Nanobody variants against NapD

The target was the periplasmic nitrate reductase chaperone NapD from Bacteroidota.

Target sequence: MPIKSYLAHPHSGKKEELIQSLSTIEQCEIMPAQNKDVLILITETEDNAEEAILKEKLEAIESLKLLAMVSGFNTPQNN

Starting nanobody, numbered sequentially rather than by an antibody scheme: EVQLVESGGGLVQPGGSLTLSCAASGFQSSPLIMAWYRQAPGKKRELVAGIHINGKTHYMDSVKGRFTISRDNAKNSVYLQMNSLRAEDTAVYYCAAEGLTPDNPDGTKPYWGQGTLVTVSS

Structure prediction before any mutation:
Amino acid sequence: MPIKSYLAHPHSGKKEELIQSLSTIEQCEIMPAQNKDVLILITETEDNAEEAILKEKLEAIESLKLLAMVSGFNTPQNN
Amino acid sequence: EVQLVESGGGLVQPGGSLTLSCAASGFQSSPLIMAWYRQAPGKKRELVAGIHINGKTHYMDSVKGRFTISRDNAKNSVYLQMNSLRAEDTAVYYCAAEGLTPDNPDGTKPYWGQGTLVTVSS
Repeated sequence: MPIKSYLAHPHSGKKEELIQSLSTIEQCEIMPAQNKDVLILITETEDNAEEAILKEKLEAIESLKLLAMVSGFNTPQNN
Repeated sequence: EVQLVESGGGLVQPGGSLTLSCAASGFQSSPLIMAWYRQAPGKKRELVAGIHINGKTHYMDSVKGRFTISRDNAKNSVYLQMNSLRAEDTAVYYCAAEGLTPDNPDGTKPYWGQGTLVTVSS
């Protein structure tokens, strides 16, 4: 089961609308970032295909300005 | 300034146990992801275990059932409980974290500690 963490940046003044939109999506868990106009979003899906569908759905949300995936769990690359 | 400070490494006998700790500072909120990596001599650095801010975890196959990752979001700290240690667990263990920082307001990037050596030897 793929699990991803994101920073979800709402459009100016749209944080509450974004929270409402995300709250309707079963695969999503949202958490506030203290004293920030950004949300922490964690997704869990059945497989990579369902994750791709979910990500497209998220990016279509009007109140969402930017969805920035946390790259975590990658190994640093040096020669 | 972001800092990750590991502790808890050392020499341990096969079958023994060890707890690694890492304290993160300089993040504007609790890190979204914290993880432990390791690198043995002559090997590439590999992910050992990771933990999301909501507590969901990931483990490499060879450590499942032996290692437990946990975090304390109030302290911005991550822990690795290592049980049933084997010689092949010998490595430098690195703490890693990604989260909100002043120098990257629109996204995240990984930050790394300096590493702590774990040696499993008779």

Nothing was tested at the bench, and all structures and effects on binding were computed predictions.

The first design, H52W with T108S, ranked far lower than the starting nanobody. In CDR2, H52 had rested against target I3, K4 and F73 and hydrogen-bonded to S5, while T108 in CDR3 had lain against target L7. The variant could not be placed reliably on NapD. Tryptophan may have been too large for the histidine's site, and serine lacks the methyl group that threonine can offer a leucine, but the two effects were not separated. The starting nanobody remained the incumbent.

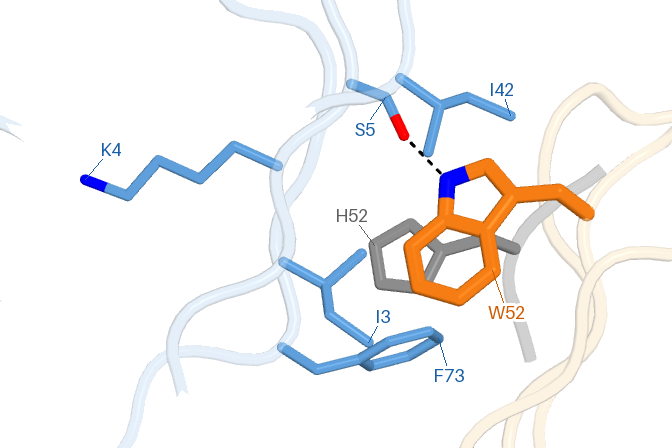
H52W near target I3, K4, S5 and F73, with the old side chain in gray, the new one in orange and target residues in blue. Only one of the repeated predictions is pictured each time, with dashes for its possible hydrogen bonds; a bond that most other predictions lack is treated as absent in the text.

Combining A35L in CDR1 with G50R in CDR2 gave a better predicted binder. A35 had touched target F73, whereas L35 made no consistent contact, and binder position 50 went from grazing target F73 to grazing I3. Elsewhere, binder I33 lost its packing against target S5 and F73, and binder H52 also lost touch with F73. These contacts did not explain the gain. Both edits passed into the new incumbent.

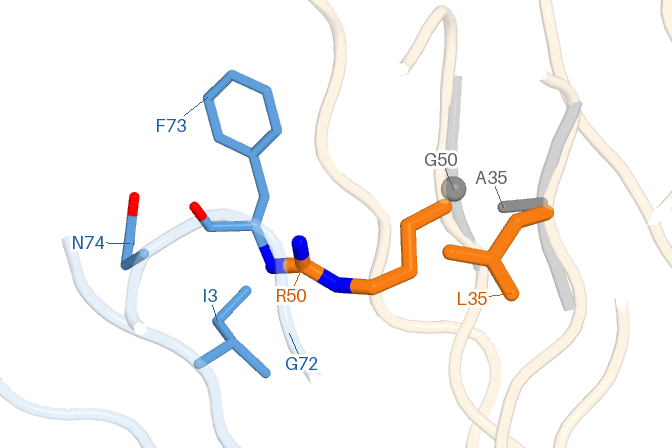
G50R and A35L beside target I3, G72, F73 and N74.

The design carrying H58V and G99A was far inferior by the score and was dropped. Neither H58 in CDR2 nor G99 in CDR3 had held a steady contact with the target, yet the variant had no dependable binding mode. The cause may have been indirect, since glycine allows backbone shapes that alanine disfavors, but the contacts could not settle this.

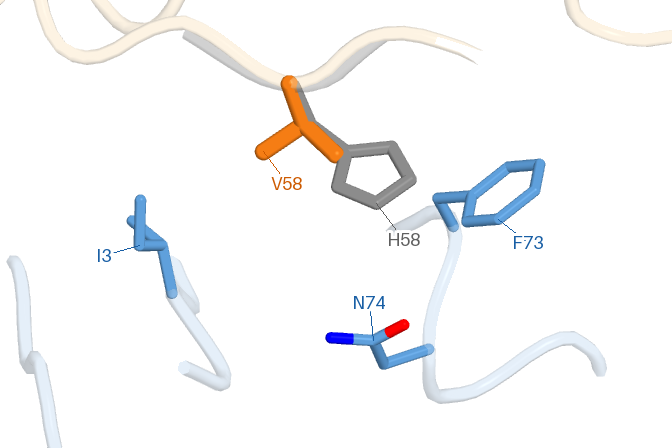
H58V, overlaid on the earlier design's pose, with target I3, F73 and N74.

With S29D, R50G and P110L, the nanobody ranked higher than the incumbent. In CDR1, S29 had made no regular contact, but D29 lay against target A33 and Q34 and hydrogen-bonded to the Q34 backbone, a natural role for a carboxylate beside a loop. In CDR3, L110 reached target G72, where proline had found no steady partner. The restored G50 only brushed target F73, while binder I33 gained packing against target G72 and F73, and binder L35 against G72. Removing the arginine may have let that target loop settle closer, although no edit could be credited alone. The incumbent now carried S29D, A35L and P110L.

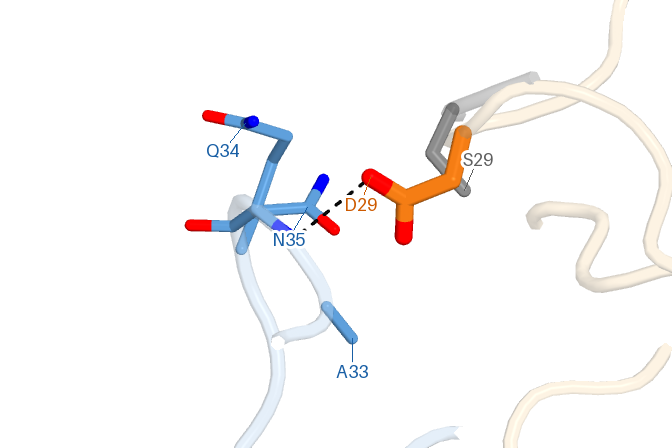
S29D beside target A33, Q34 and N35.

Q28Y together with N54F made a much poorer predicted binder, and neither was kept. Q28 in CDR1 had only grazed target K36, but N54 in CDR2 had hydrogen-bonded to target E29 and packed against E29 and I42. The modelled complex became uncertain. Phenylalanine cannot replace an amide as a hydrogen-bond donor to glutamate, which made N54F the more plausible cause.

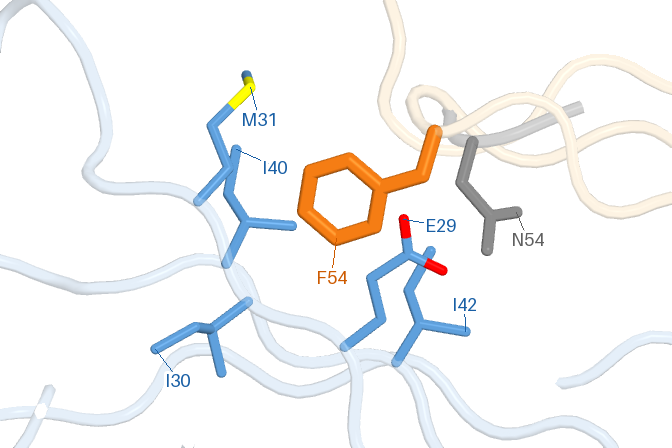
N54F among target E29, M31, I40 and I42.

The next design combined I33H, L35M and H58W and ranked far lower, leaving the incumbent in place. Binder I33 had covered target V70, G72 and F73, and binder L35 had met G72 and F73. By this stage binder H58 also rested on target I3 and F73. No trustworthy pose emerged. All the edits surrounded the same phenylalanine, so a more polar residue at 33 and larger neighbors may have spoiled the nonpolar fit around it.

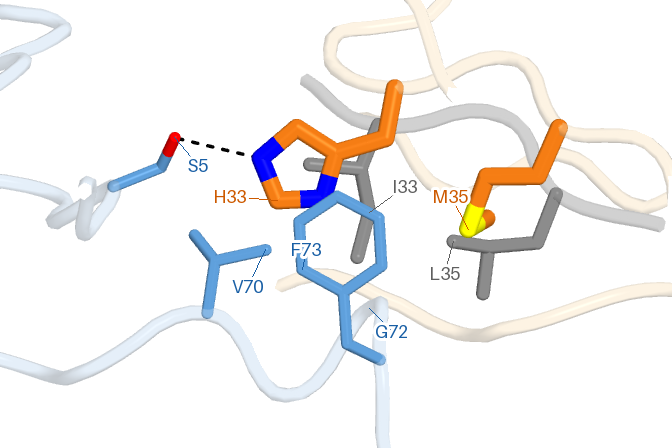
I33H and L35M with target S5, V70, G72 and F73.

A pair of CDR3 edits, E98N and D106V, proved far inferior by the score and was discarded. E98 had lain along target V70 and hydrogen-bonded to the backbone of S71 and G72, while D106 had bonded to target H9 through backbone hydrogen bonding. The variant's position on NapD was unresolved. Asparagine, shorter than glutamate and uncharged, may have failed to hold the target loop, and the branched valine may have altered the shape of CDR3.

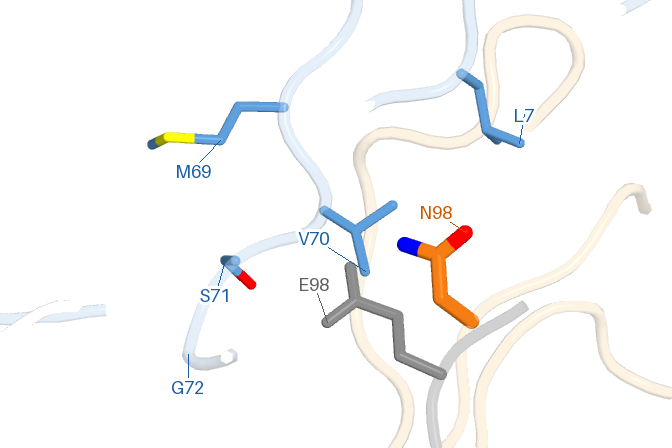
E98N near target L7, V70, S71 and G72.

When N54Y was paired with D106L, the design ranked far below the incumbent and was set aside. Binder N54's hydrogen bond to target E29 was again at stake, as was the backbone bond between binder D106 and target H9, and no reliable complex was predicted. A second aromatic at 54 faring badly suggested limited room beside target E29 and I42, although D106L could have contributed.

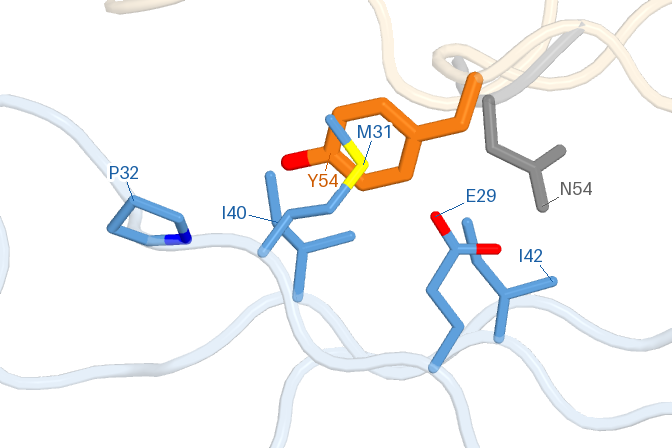
N54Y, overlaid on the earlier design's pose, with target E29, M31, I40 and I42.

L32W, I33F and P105W yielded a far poorer predicted binder, so the incumbent stood. In CDR1, L32 had occupied the hydrophobic patch of target L7, I40 and V70, next to binder I33 on the V70 to F73 stretch. P105 in CDR3 had merely skimmed target K36. The variant found no convincing placement. The new side chains were still hydrophobic, so their bulk and shape were the likelier problem.

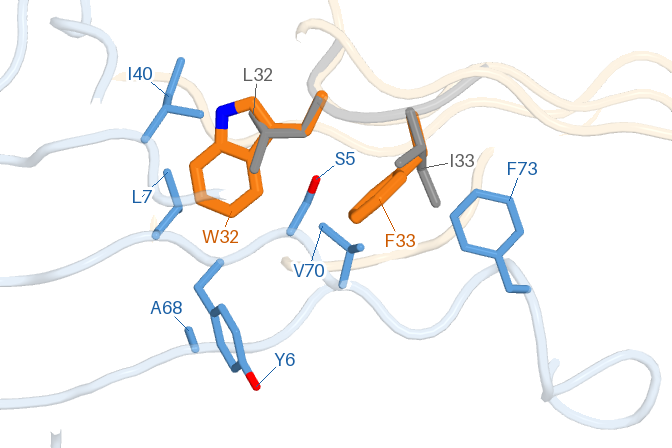
I33F and L32W, overlaid on the earlier design's pose, with target L7, I40, V70 and F73.

The design with I51L and P105I ranked much lower and was not retained. I51 in CDR2 had made only glancing contact with target F73, as had binder P105 with target K36. Such marginal contacts did not account for the loss of a well-defined complex. Either residue may have helped to support the shape of its own loop.

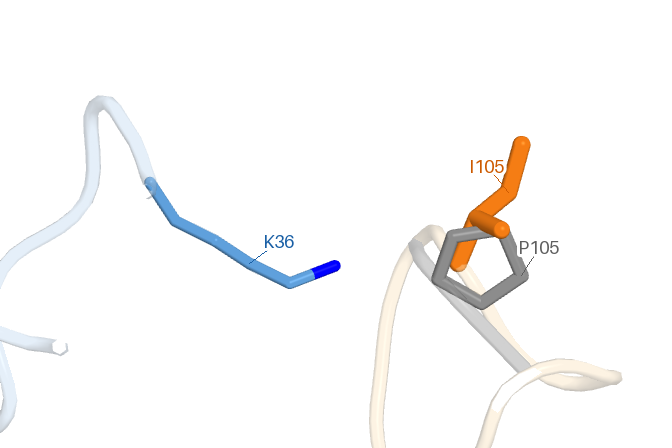
P105I beside target K36.

Q28T, H52Y and D106G together were far inferior to the incumbent by the score, and none was adopted. Binder Q28 had scarcely reached target K36, and binder D106 had formed the backbone bond with target H9. Binder H52 had been more closely engaged, fitting against target I3, K4 and F73 while bonding to S5. The new pose was too uncertain to read, but tyrosine's longer ring and more distant polar group may not have suited that site.

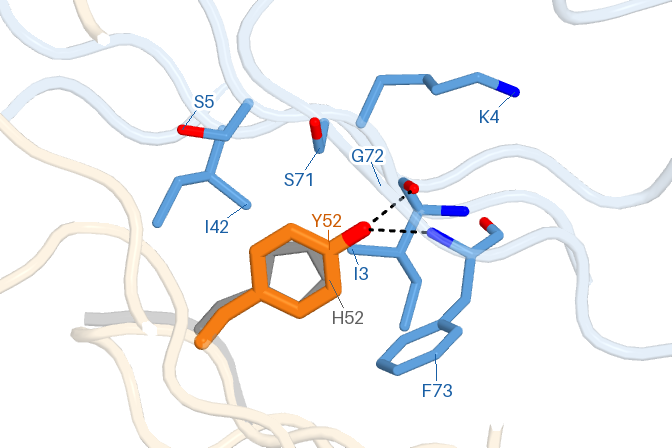
H52Y among target I3, K4, S5 and F73.

A design bearing L32P, N54D and T108R was a much poorer predicted binder and went no further. Binder L32 and T108 had both packed against target L7, and binder N54 had bonded to target E29. With no credible pose to inspect, each edit remained suspect. Proline constrains the backbone and offers less nonpolar surface, aspartate would face a like charge on E29, and arginine would bring a long charged chain to a hydrophobic spot.

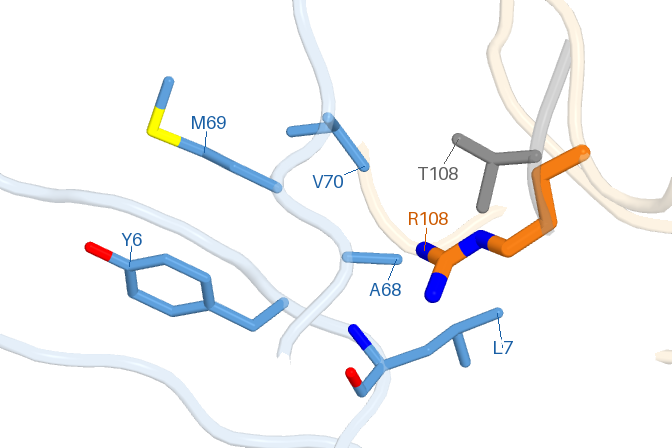
T108R, overlaid on the earlier design's pose, with target Y6, L7, A68 and V70.

L32I with L100M was superior to the incumbent by the score. Binder I32 kept the leucine's contacts with target L7, I40 and V70. In CDR3, M100 retained target L7 and also reached I40, so its longer, flexible chain may have filled the hydrophobic patch more completely. Elsewhere, binder Q28 gained packing and a backbone hydrogen bond with target Q34, and binder P105 gained a backbone hydrogen bond with target N35. The edits were not tested apart, and both joined the incumbent.

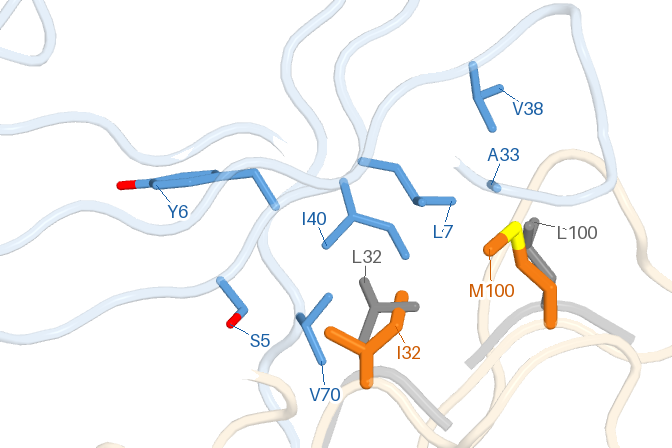
L32I and L100M with target L7, V38, I40 and V70.

Introducing H52Q and T108A ranked the nanobody far lower, and the incumbent was unchanged. These edits altered the histidine against target I3, K4, S5 and F73 and the threonine against target L7, leaving no clear binding geometry. Glutamine can form hydrogen bonds but has no flat ring, and alanine offers little packing surface. As in the first design, the loss could have come from either position.

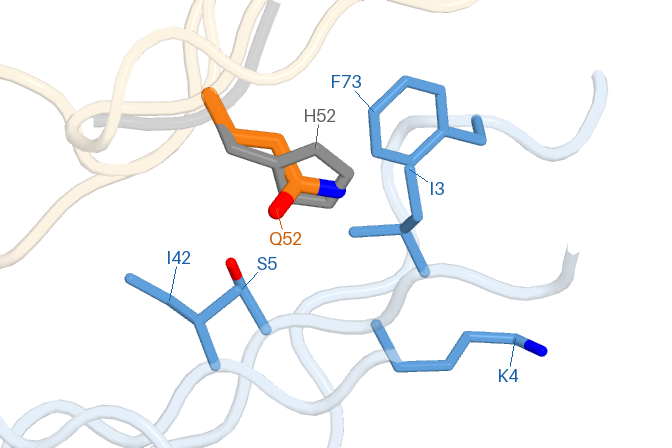
H52Q, overlaid on the earlier design's pose, with target I3, K4, S5 and F73.

The combination of Q28T, D106G and G107I ranked about level with the incumbent and did not replace it. Binder T28 kept the backbone hydrogen bond with target Q34 but lost the packing. Binder G106 kept the backbone bond with target H9 but lost the bond that aspartate had by then formed with target N35. Binder I107, like the glycine, only brushed target L7, and binder M100 gained contact with target V38. Backbone bonds can survive a change of side chain, which may explain the tolerance. The result also pointed to H52Y as the likelier cause of the earlier drop involving Q28T and D106G, though the surrounding sequences differed.

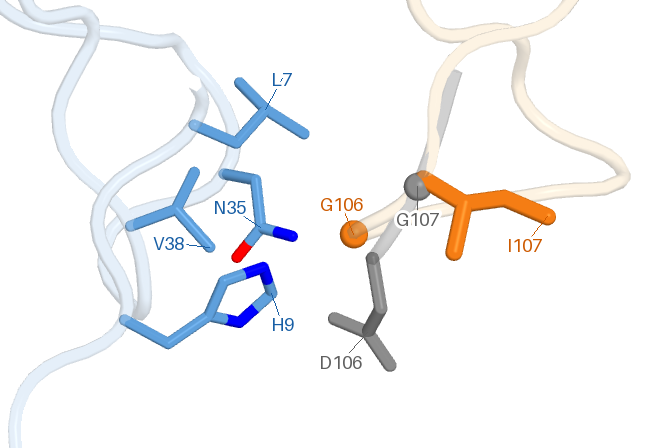
D106G and G107I near target L7, H9, N35 and V38.

Q28H, D29V and I53F produced a far poorer predicted binder and were not carried forward. Binder Q28 and D29 had held the target loop around Q34, and I53 in CDR2 had rested on target M31. The variant lacked a reliable pose. Valine could not reproduce the aspartate's side-chain hydrogen bond, and phenylalanine may have crowded M31, but the share of each edit was unknown.

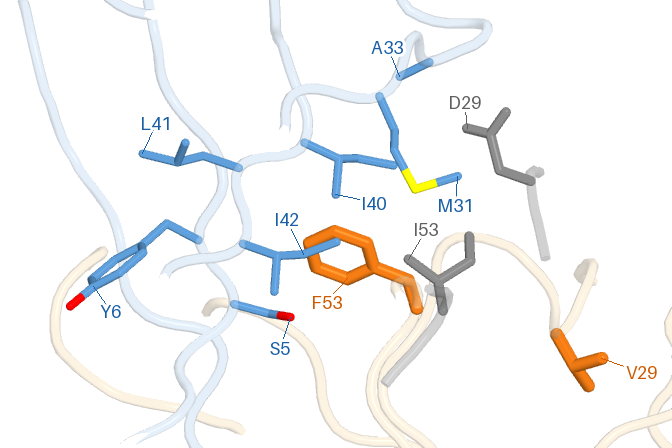
I53F and D29V, overlaid on the earlier design's pose, with target M31, A33, I40 and I42.

The design pairing I32M with D106L was greatly inferior by the score and was rejected. Binder I32 had sat among target L7, I40 and V70, and binder D106 had bonded to target H9 and N35. No dependable complex was obtained. Methionine may have fitted the patch less well than a compact branched residue. However, D106L appeared only in designs that fell sharply, so it could equally have been responsible.

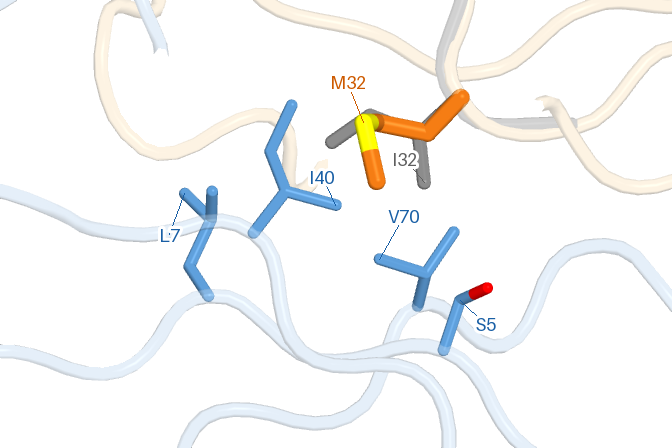
I32M, overlaid on the earlier design's pose, with target S5, L7, I40 and V70.

The best design overall was the incumbent carrying S29D, L32I, A35L, L100M and P110L. It ranked far higher than the starting nanobody, and its interface was predicted with confidence.

Final sequence: EVQLVESGGGLVQPGGSLTLSCAASGFQDSPIIMLWYRQAPGKKRELVAGIHINGKTHYMDSVKGRFTISRDNAKNSVYLQMNSLRAEDTAVYYCAAEGMTPDNPDGTKLYWGQGTLVTVSS

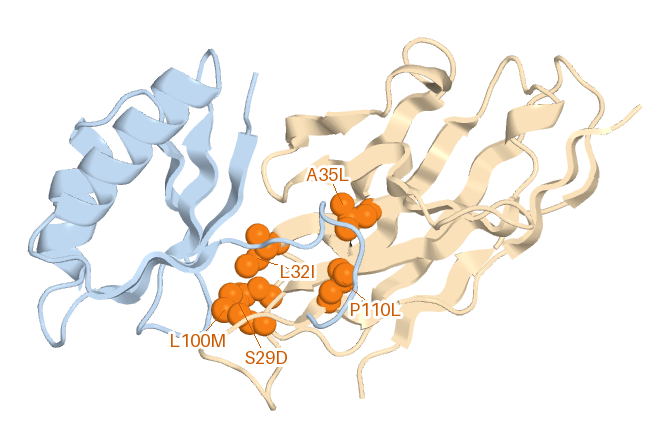
The whole final complex, with NapD in pale blue, the nanobody in pale orange and side chains that differ from the start as orange spheres.

The predictions favored a binder that covered two nonpolar areas of NapD with medium-sized side chains. The patch of target L7, I40 and V70 took a branched aliphatic residue at binder position 32, supported by M100 and T108. The target loop around G72 and F73 took binder I33, L35 and L110, with H58 and framework L47 against the phenylalanine. That loop's backbone was held by hydrogen bonds from binder E98 and framework Y37.

Around these areas, the favored designs had closely matched polar groups: histidine at binder position 52 for target S5, a neutral amide at 54 for target E29, lysine at 56 for a salt bridge with target E44, and aspartate at 29 for the backbone of target Q34. Binder positions 28 and 106 kept their backbone bonds as threonine and glycine, though designs with valine or leucine at 106 all ranked far lower.

The predictions disfavored designs with large aromatics at binder positions 32, 33, 53 or 54, any tested replacement of H52 or T108, a shorter neutral residue at 98, or an acid facing target E29. Even edits with little direct contact could accompany a steep fall. Because every design combined edits, these preferences were inferences from groups of changes.